# Side-chain changes in a nanobody against a head-tail adaptor protein

The target was a head-tail adaptor protein from Alphaproteobacteria, possibly a single domain of it.

Target: MNAFAAGINAIFADPNMARAALHRAGGAGDGAPVRVIFRAPDRIANWNEGRFVTDTIFIDVRVSDVAVLSTGDTFEIDGDLFEVRSDPVRDRERLCWAAEVREL

Starting nanobody, numbered sequentially along the chain: QVQLQESGGGLVQAGGSLRLSCAVSGITFSRSVMYWYRQAPGKQRELVAIISKRSNTLYADSAKGRFTISRDNTKNTVYLQMDNLKPEDTAVYYCNARLQGVDYWGQGTQVTVSS

Backbone model:
């Protein structure tokens, strides 16, 4: 296990940085338990005149936990559902997928 | 103690409709995720529909457009409205609740769709 992999695993094991989730390929099946980093935009960065609000939410999940992450996959986190909306980006240095999701 | 009780199953002709209900007690229903699963004879149990604690829904491909999951938090009950039923929908349907990482299961209700 190289130093980057060990560091990434420690981050995902940290209860302050990562959350428990269920991953469902194509939104189907029972769901596989994984740990994710949930990154929601802060409410502060918006523009209220003519109201442009982005609900862009990102989820990071390790490739070791989800070898293939695709649009239409879902994550269930603390009773809420999220769907992967655009092609996930592979972060090769962190050995993770980064995915834009929409709360369903 | 936690109890999930399904009802509303039965025999129906193809093209017909049924509404399943699952009454839940012993947990904080409004904070749970509710699921319907089904299992046909000789097959693996499969997810049919999910309704989040905020009433957002997700459907298996086989259910889209025909089935509707809903919940009534004042009655602690989740529903599955099944329309345009087909013989391949014949199965035991199970209610499942998930709260704080714990799953609770009902005993199931039989749905039989005759041609």
């Amino acid at each position: 296990m190289n130093a980057f992999a060990a560091g990434i695993n420690a981050i995902f094991a940290d209860p302050n940085m990562a959350r428990a989730a269920l991953h469902r390929a194509g939104g189907a099946g029972d769901g596989a338990p994984v740990r994710v980093i949930f990154r929601a935009p802060d409410r502060i960065a918006n523009w209220n005149e003519g109201r442009f609000v982005t609900d862009t939410i990102f989820i990071d999940v390790r490739v070791s936990d989800v070898a293939v992450l695709s649009t239409g996959d879902t994550f269930e986190i603390d009773g809420d559902l999220f769907e992967v909306r655009s092609d996930p980006v592979r972060d090769r240095e962190r050995l993770c997928w980064a995915a834009e999701v929409r709360e369903l | 103690q936690v109890q999930l009780q399904e009802s509303g199953g039965g025999l129906v002709q193809a093209g017909g409709s049924l509404r399943l209900s699952c009454a839940v007690s012993g947990i904080t229903f409004s904070r749970s995720v509710m699921y319907w699963y089904r299992q046909a004879p000789g097959k693996q149990r499969e997810l049919v529909a999910i309704i989040s604690k905020r009433s957002n829904t997700l459907y298996a491909d086989s259910a889209k457009g025909r089935f509707t999951i809903s919940r009534d938090n004042t009655k602690n009950t989740v529903y599955l409205q099944m329309d345009n039923l087909k013989p391949e929908d014949t199965a035991v349907y199970y209610c499942n609740a998930r709260l704080q990482g714990v799953d609770y299961w009902g005993q199931g209700t039989q749905v039989t769709v005759s041609s």

None of these binders was made or assayed, and all structures and outcomes are computed predictions.

## K53→R

The starting nanobody served as the first reference. Its K53, in CDR2, formed a salt bridge with target D78, hydrogen-bonded to the backbones of D78 and G79, and lay against G79. With arginine here, the design underperformed in silico. It could not be placed reliably on the target, which suggests that positive charge alone was insufficient.

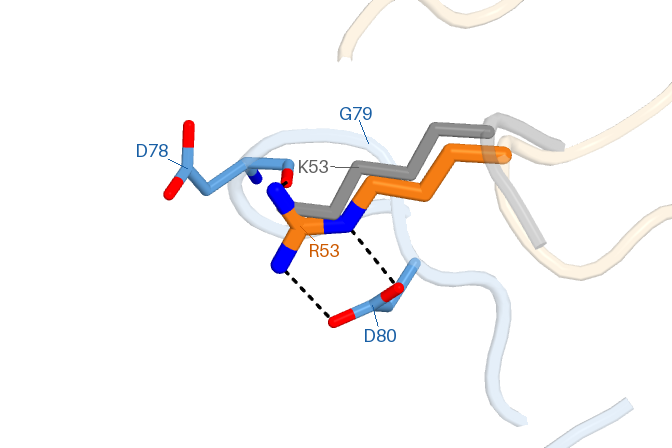
K53→R near target D78, G79 and D80, with the old side chain gray, the new one orange and target residues blue. In every panel, a dashed line is a polar contact in that particular model; the text counts only contacts that most of the models share.

## R98→N

Binder R98, in CDR3, rested against target L22. The asparagine design was predicted to bind far worse. Its position on the target was uncertain; the shorter side chain may have failed to reach the leucine.

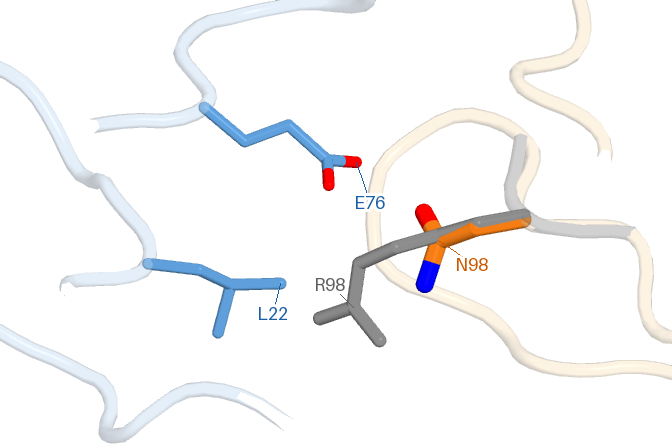
R98→N, overlaid on the reference pose, with target L22 and E76.

## K53→L

Leucine replaced the binder lysine that paired with target D78. This design fell far below the reference in silico. No dependable complex emerged, plausibly because leucine cannot form the salt bridge.

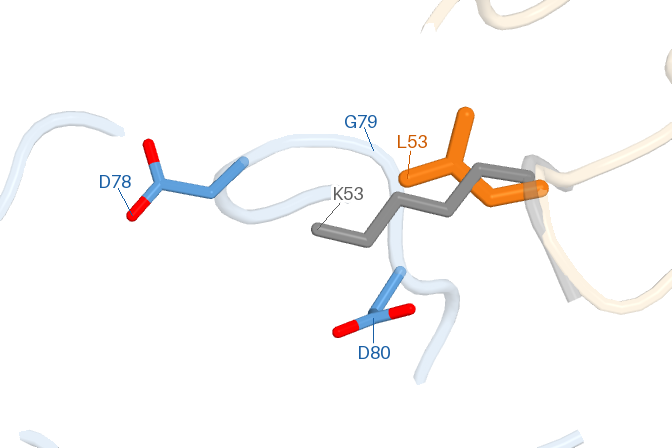
K53→L beside target D78, G79 and D80.

## I50→Q

In CDR2, binder I50 leaned on target R24. Glutamine made predicted binding much worse. The binding mode was unresolved, but a flexible, polar side chain may substitute poorly for a compact hydrophobic one.

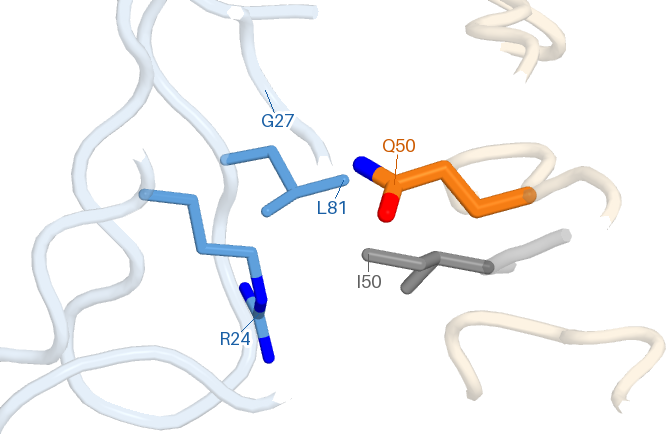
I50→Q with target R24, G27 and L81.

## N56→F

Binder N56, also in CDR2, touched target L104 and hydrogen-bonded to its backbone. The phenylalanine design underperformed in silico. No trustworthy placement was found, perhaps because the ring was too bulky beside the end of the target chain.

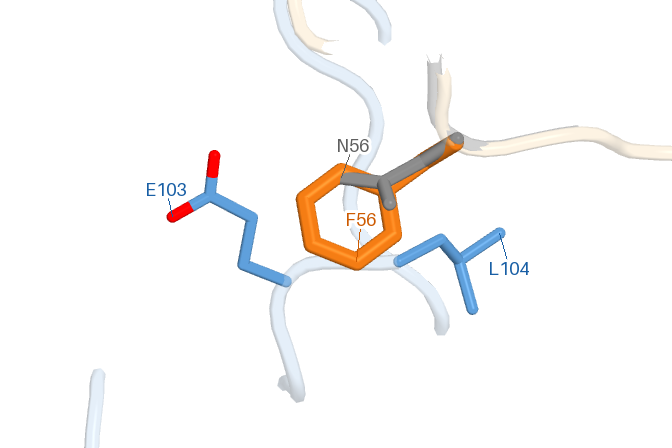
N56→F, superimposed on the reference pose, near target E103 and L104.

## R98→L

This change put leucine in place of the binder arginine that met target L22. The design was predicted to bind much worse. Its arrangement remained uncertain, so hydrophobicity apparently could not replace arginine's reach or charge.

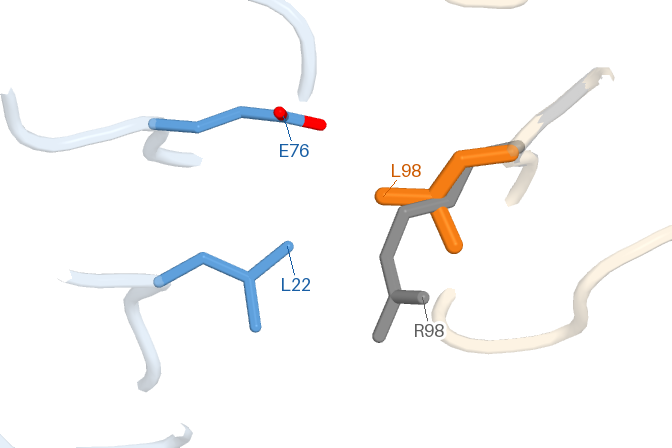
R98→L, overlaid on the reference pose, with target L22 and E76.

## T57→Y

Binder T57, in CDR2, had no consistent contact with the target. Tyrosine performed about as well in silico, and the change was not kept. It only grazed target L81 and L104, probably too lightly to matter.

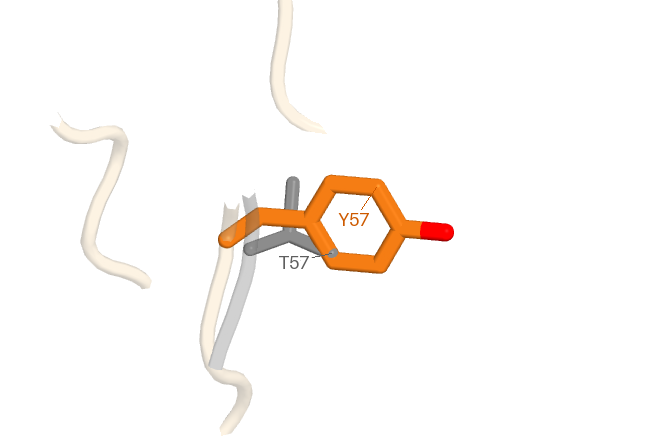
T57→Y, with no target residue near enough to be drawn.

## K53→S

Serine was substituted for the binder lysine engaging target D78 and G79. Predicted binding was far worse. The model did not settle on a complex, consistent with a short, neutral side chain giving up the pairing with aspartate.

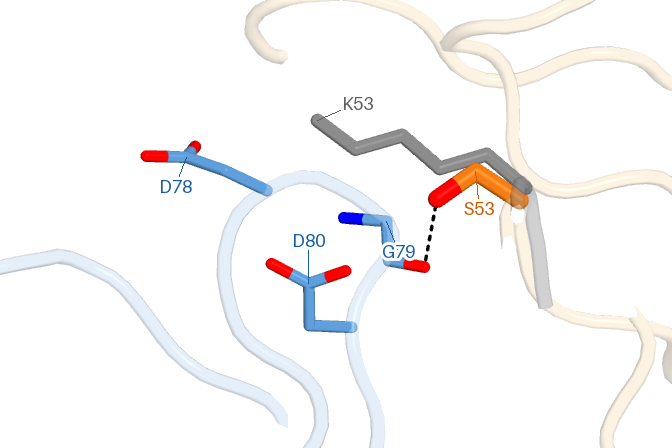
K53→S near target D78, G79 and D80.

## S52→L

Binder S52, in CDR2, sat against target L81. With leucine, the design underperformed by a wide margin in silico. Its placement was unreliable; the larger side chain may have crowded a closely fitted loop.

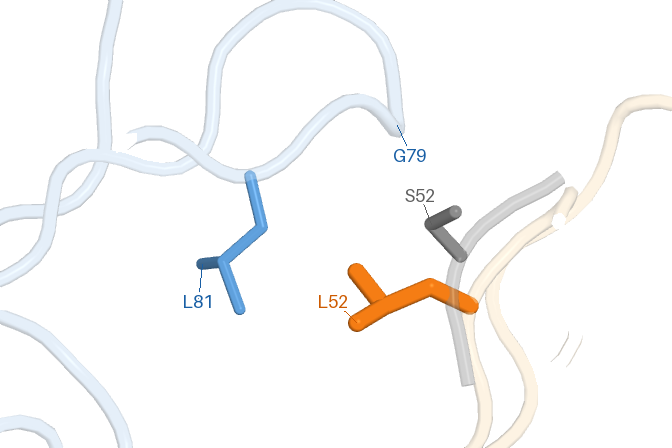
S52→L beside target G79 and L81.

## G101→E

In CDR3, binder G101 made no lasting contact with the target. The glutamate design outperformed the reference in silico and took its place. E101 lay against target A20, suggesting that the added side chain extended the interface. No salt bridge appeared, so any role for its charge was unclear.

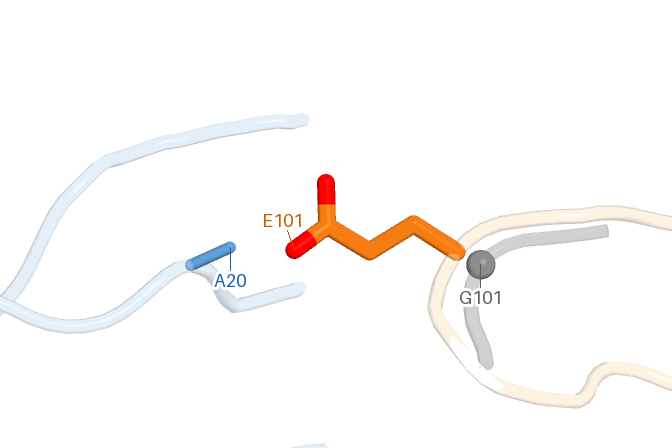
G101→E with target A20.

## S52→P

In the reference, now carrying E101, binder S52 still touched target L81. Proline was predicted to bind far worse. No reliable complex was obtained, and the ring may have distorted the backbone next to binder K53.

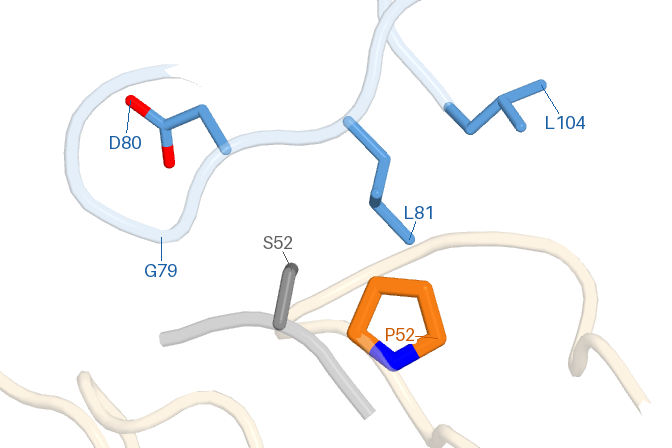
S52→P among target G79, D80, L81 and L104.

## K53→N

Binder K53 now formed salt bridges with both target D78 and D80, alongside its contacts with the D78 backbone and G79. Asparagine greatly underperformed in silico. The binding mode was undetermined, suggesting that a neutral hydrogen-bond donor could not stand in for lysine at this acidic loop.

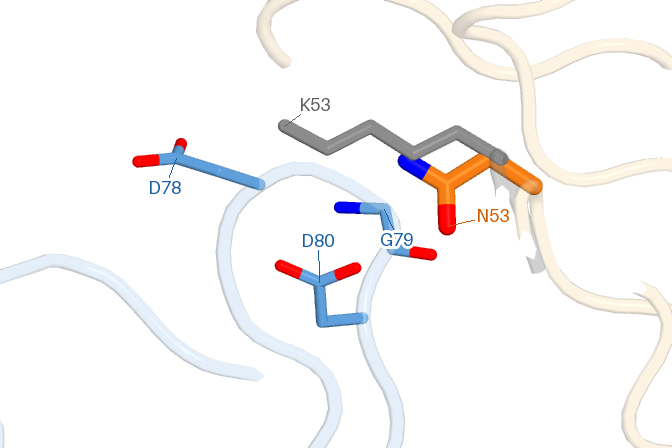
K53→N with target D78, G79 and D80.

## S52→L with E101 present

Leucine again replaced the binder serine facing target L81, this time in the updated reference. The design was predicted to bind far worse. L52 touched target E76 and L81, but binder I50 lost target R24, N56 lost its close fit against L104, and L58 lost G27. The extra bulk probably gained a local contact by displacing its neighbours.

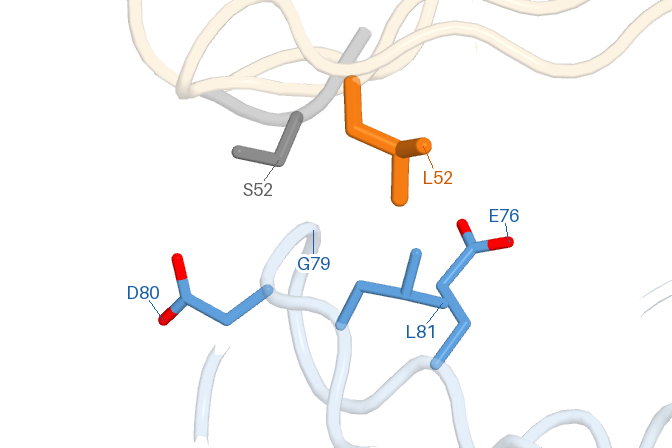
S52→L among target E76, G79, D80 and L81.

## R54→K

Binder R54, in CDR2, formed salt bridges with target D80 and E103. Lysine left predicted binding essentially unchanged, and arginine was retained. K54 preserved both bridges and also lay against D80, so either long, positive side chain seemed adequate.

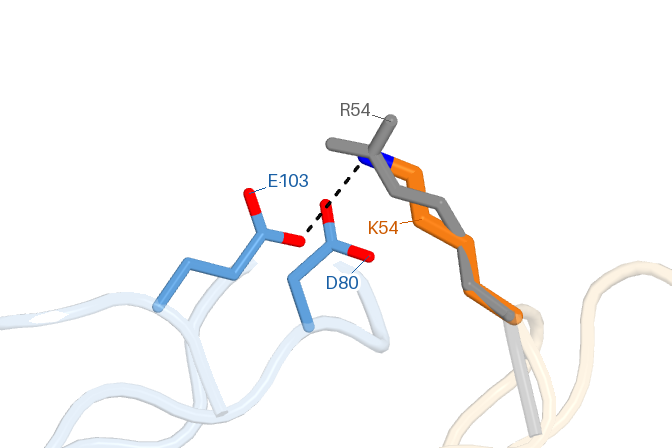
R54→K with target D80 and E103.

## R98→Y

Tyrosine took the place of the binder arginine resting on target L22. In silico, this design underperformed heavily. It could not be positioned with confidence. Size alone apparently did not suffice, although the single contact with L22 did not explain such a strong preference for arginine.

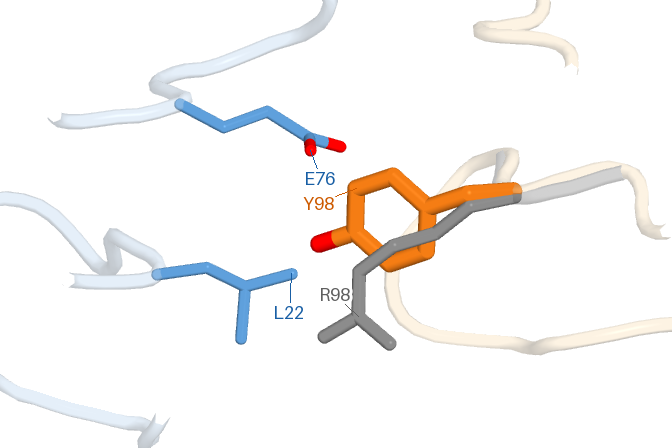
R98→Y, laid over the reference pose, with target L22 and E76.

## I50→L

Binder I50 touched both R24 and L81 of the target in this reference. The leucine design was predicted to bind worse. L50 kept L81 but lost R24, while binder L58 exchanged target G27 for L81. Since the two isomers are similarly hydrophobic, isoleucine's shape probably mattered.

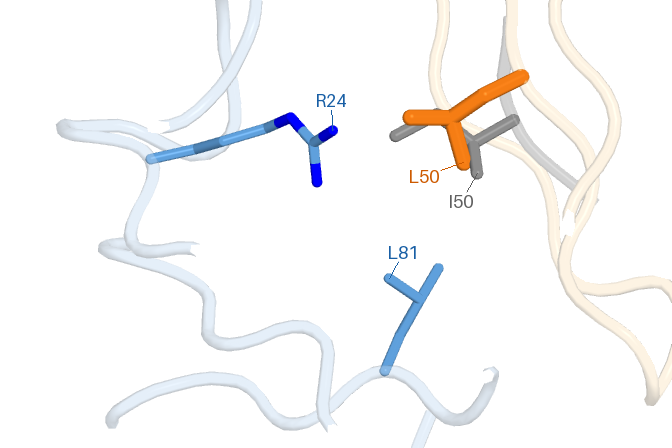
I50→L beside target R24 and L81.

## N56→G

Glycine removed the side chain of binder N56, a residue that touched target L104 and hydrogen-bonded to its backbone. The design outperformed the reference in silico and was carried forward. G56 merely brushed target L81 and L104, while binder framework residue Y37 gained a hydrogen bond to target D30. Less bulk or greater backbone freedom may have let the nanobody settle differently, a reading that also fitted the phenylalanine result.

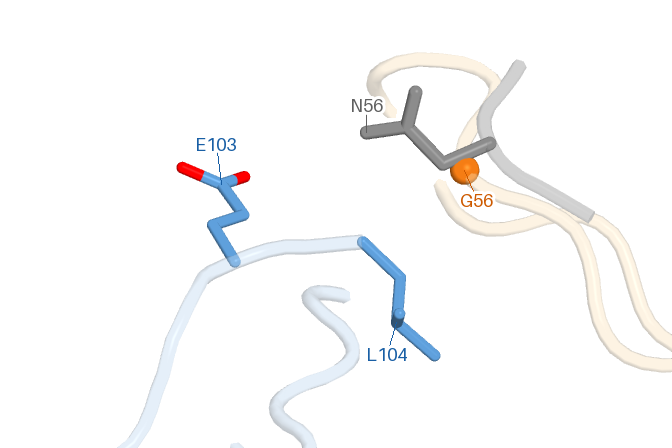
N56→G near target E103 and L104.

## S52→T

In the reference carrying G56 and E101, binder S52 lay against target D80 and L81. Threonine underperformed in silico. It kept both contacts, and binder L58 gained one with target L81, so the contacts did not explain the decline. Even an extra methyl group may have strained the loop.

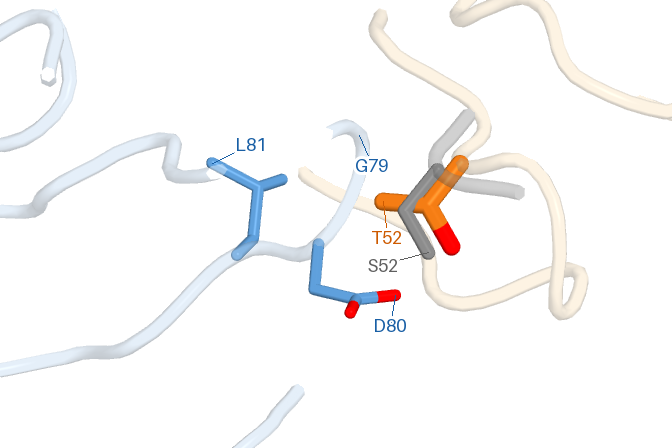
S52→T with target G79, D80 and L81.

## The resulting nanobody

The best design combined N56→G + G101→E. It was predicted to bind far better than the starting nanobody, with moderate confidence in the modelled interface.

Final sequence: QVQLQESGGGLVQAGGSLRLSCAVSGITFSRSVMYWYRQAPGKQRELVAIISKRSGTLYADSAKGRFTISRDNTKNTVYLQMDNLKPEDTAVYYCNARLQEVDYWGQGTQVTVSS

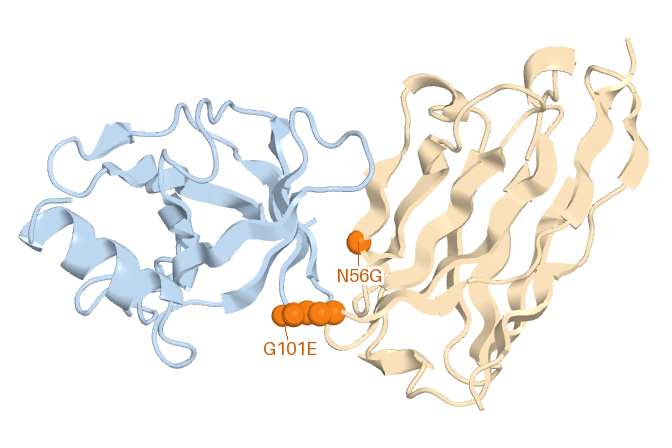
The whole complex, with the target pale blue, the binder pale orange and the changed positions, 56 and 101, marked by orange spheres.

## What the predictions favor

CDR2 carried much of the modelled interface. The predictions favor lysine specifically at binder position 53, against target D78 and G79, and either arginine or lysine at 54, bridging target D80 and E103. They favor a small serine at 52 against target D80 and L81, isoleucine at 50 against R24 and L81, and glycine at 56 near L104. In CDR3, they favor arginine at 98 on target L22 and glutamate over glycine at 101, where it reached A20 when introduced.

Binder V33 against target E76 and G79, Y35 bonded to E76, Y37 bonded to D30, and L58 against G27 and T74 completed the interface, but these positions were never varied.

The predictions disfavor replacing K53 or R98, larger side chains or proline at 52, glutamine or leucine at 50, and phenylalanine at 56. Preserving the close fit and charge pairing of CDR2 appeared to matter more than adding hydrophobic bulk.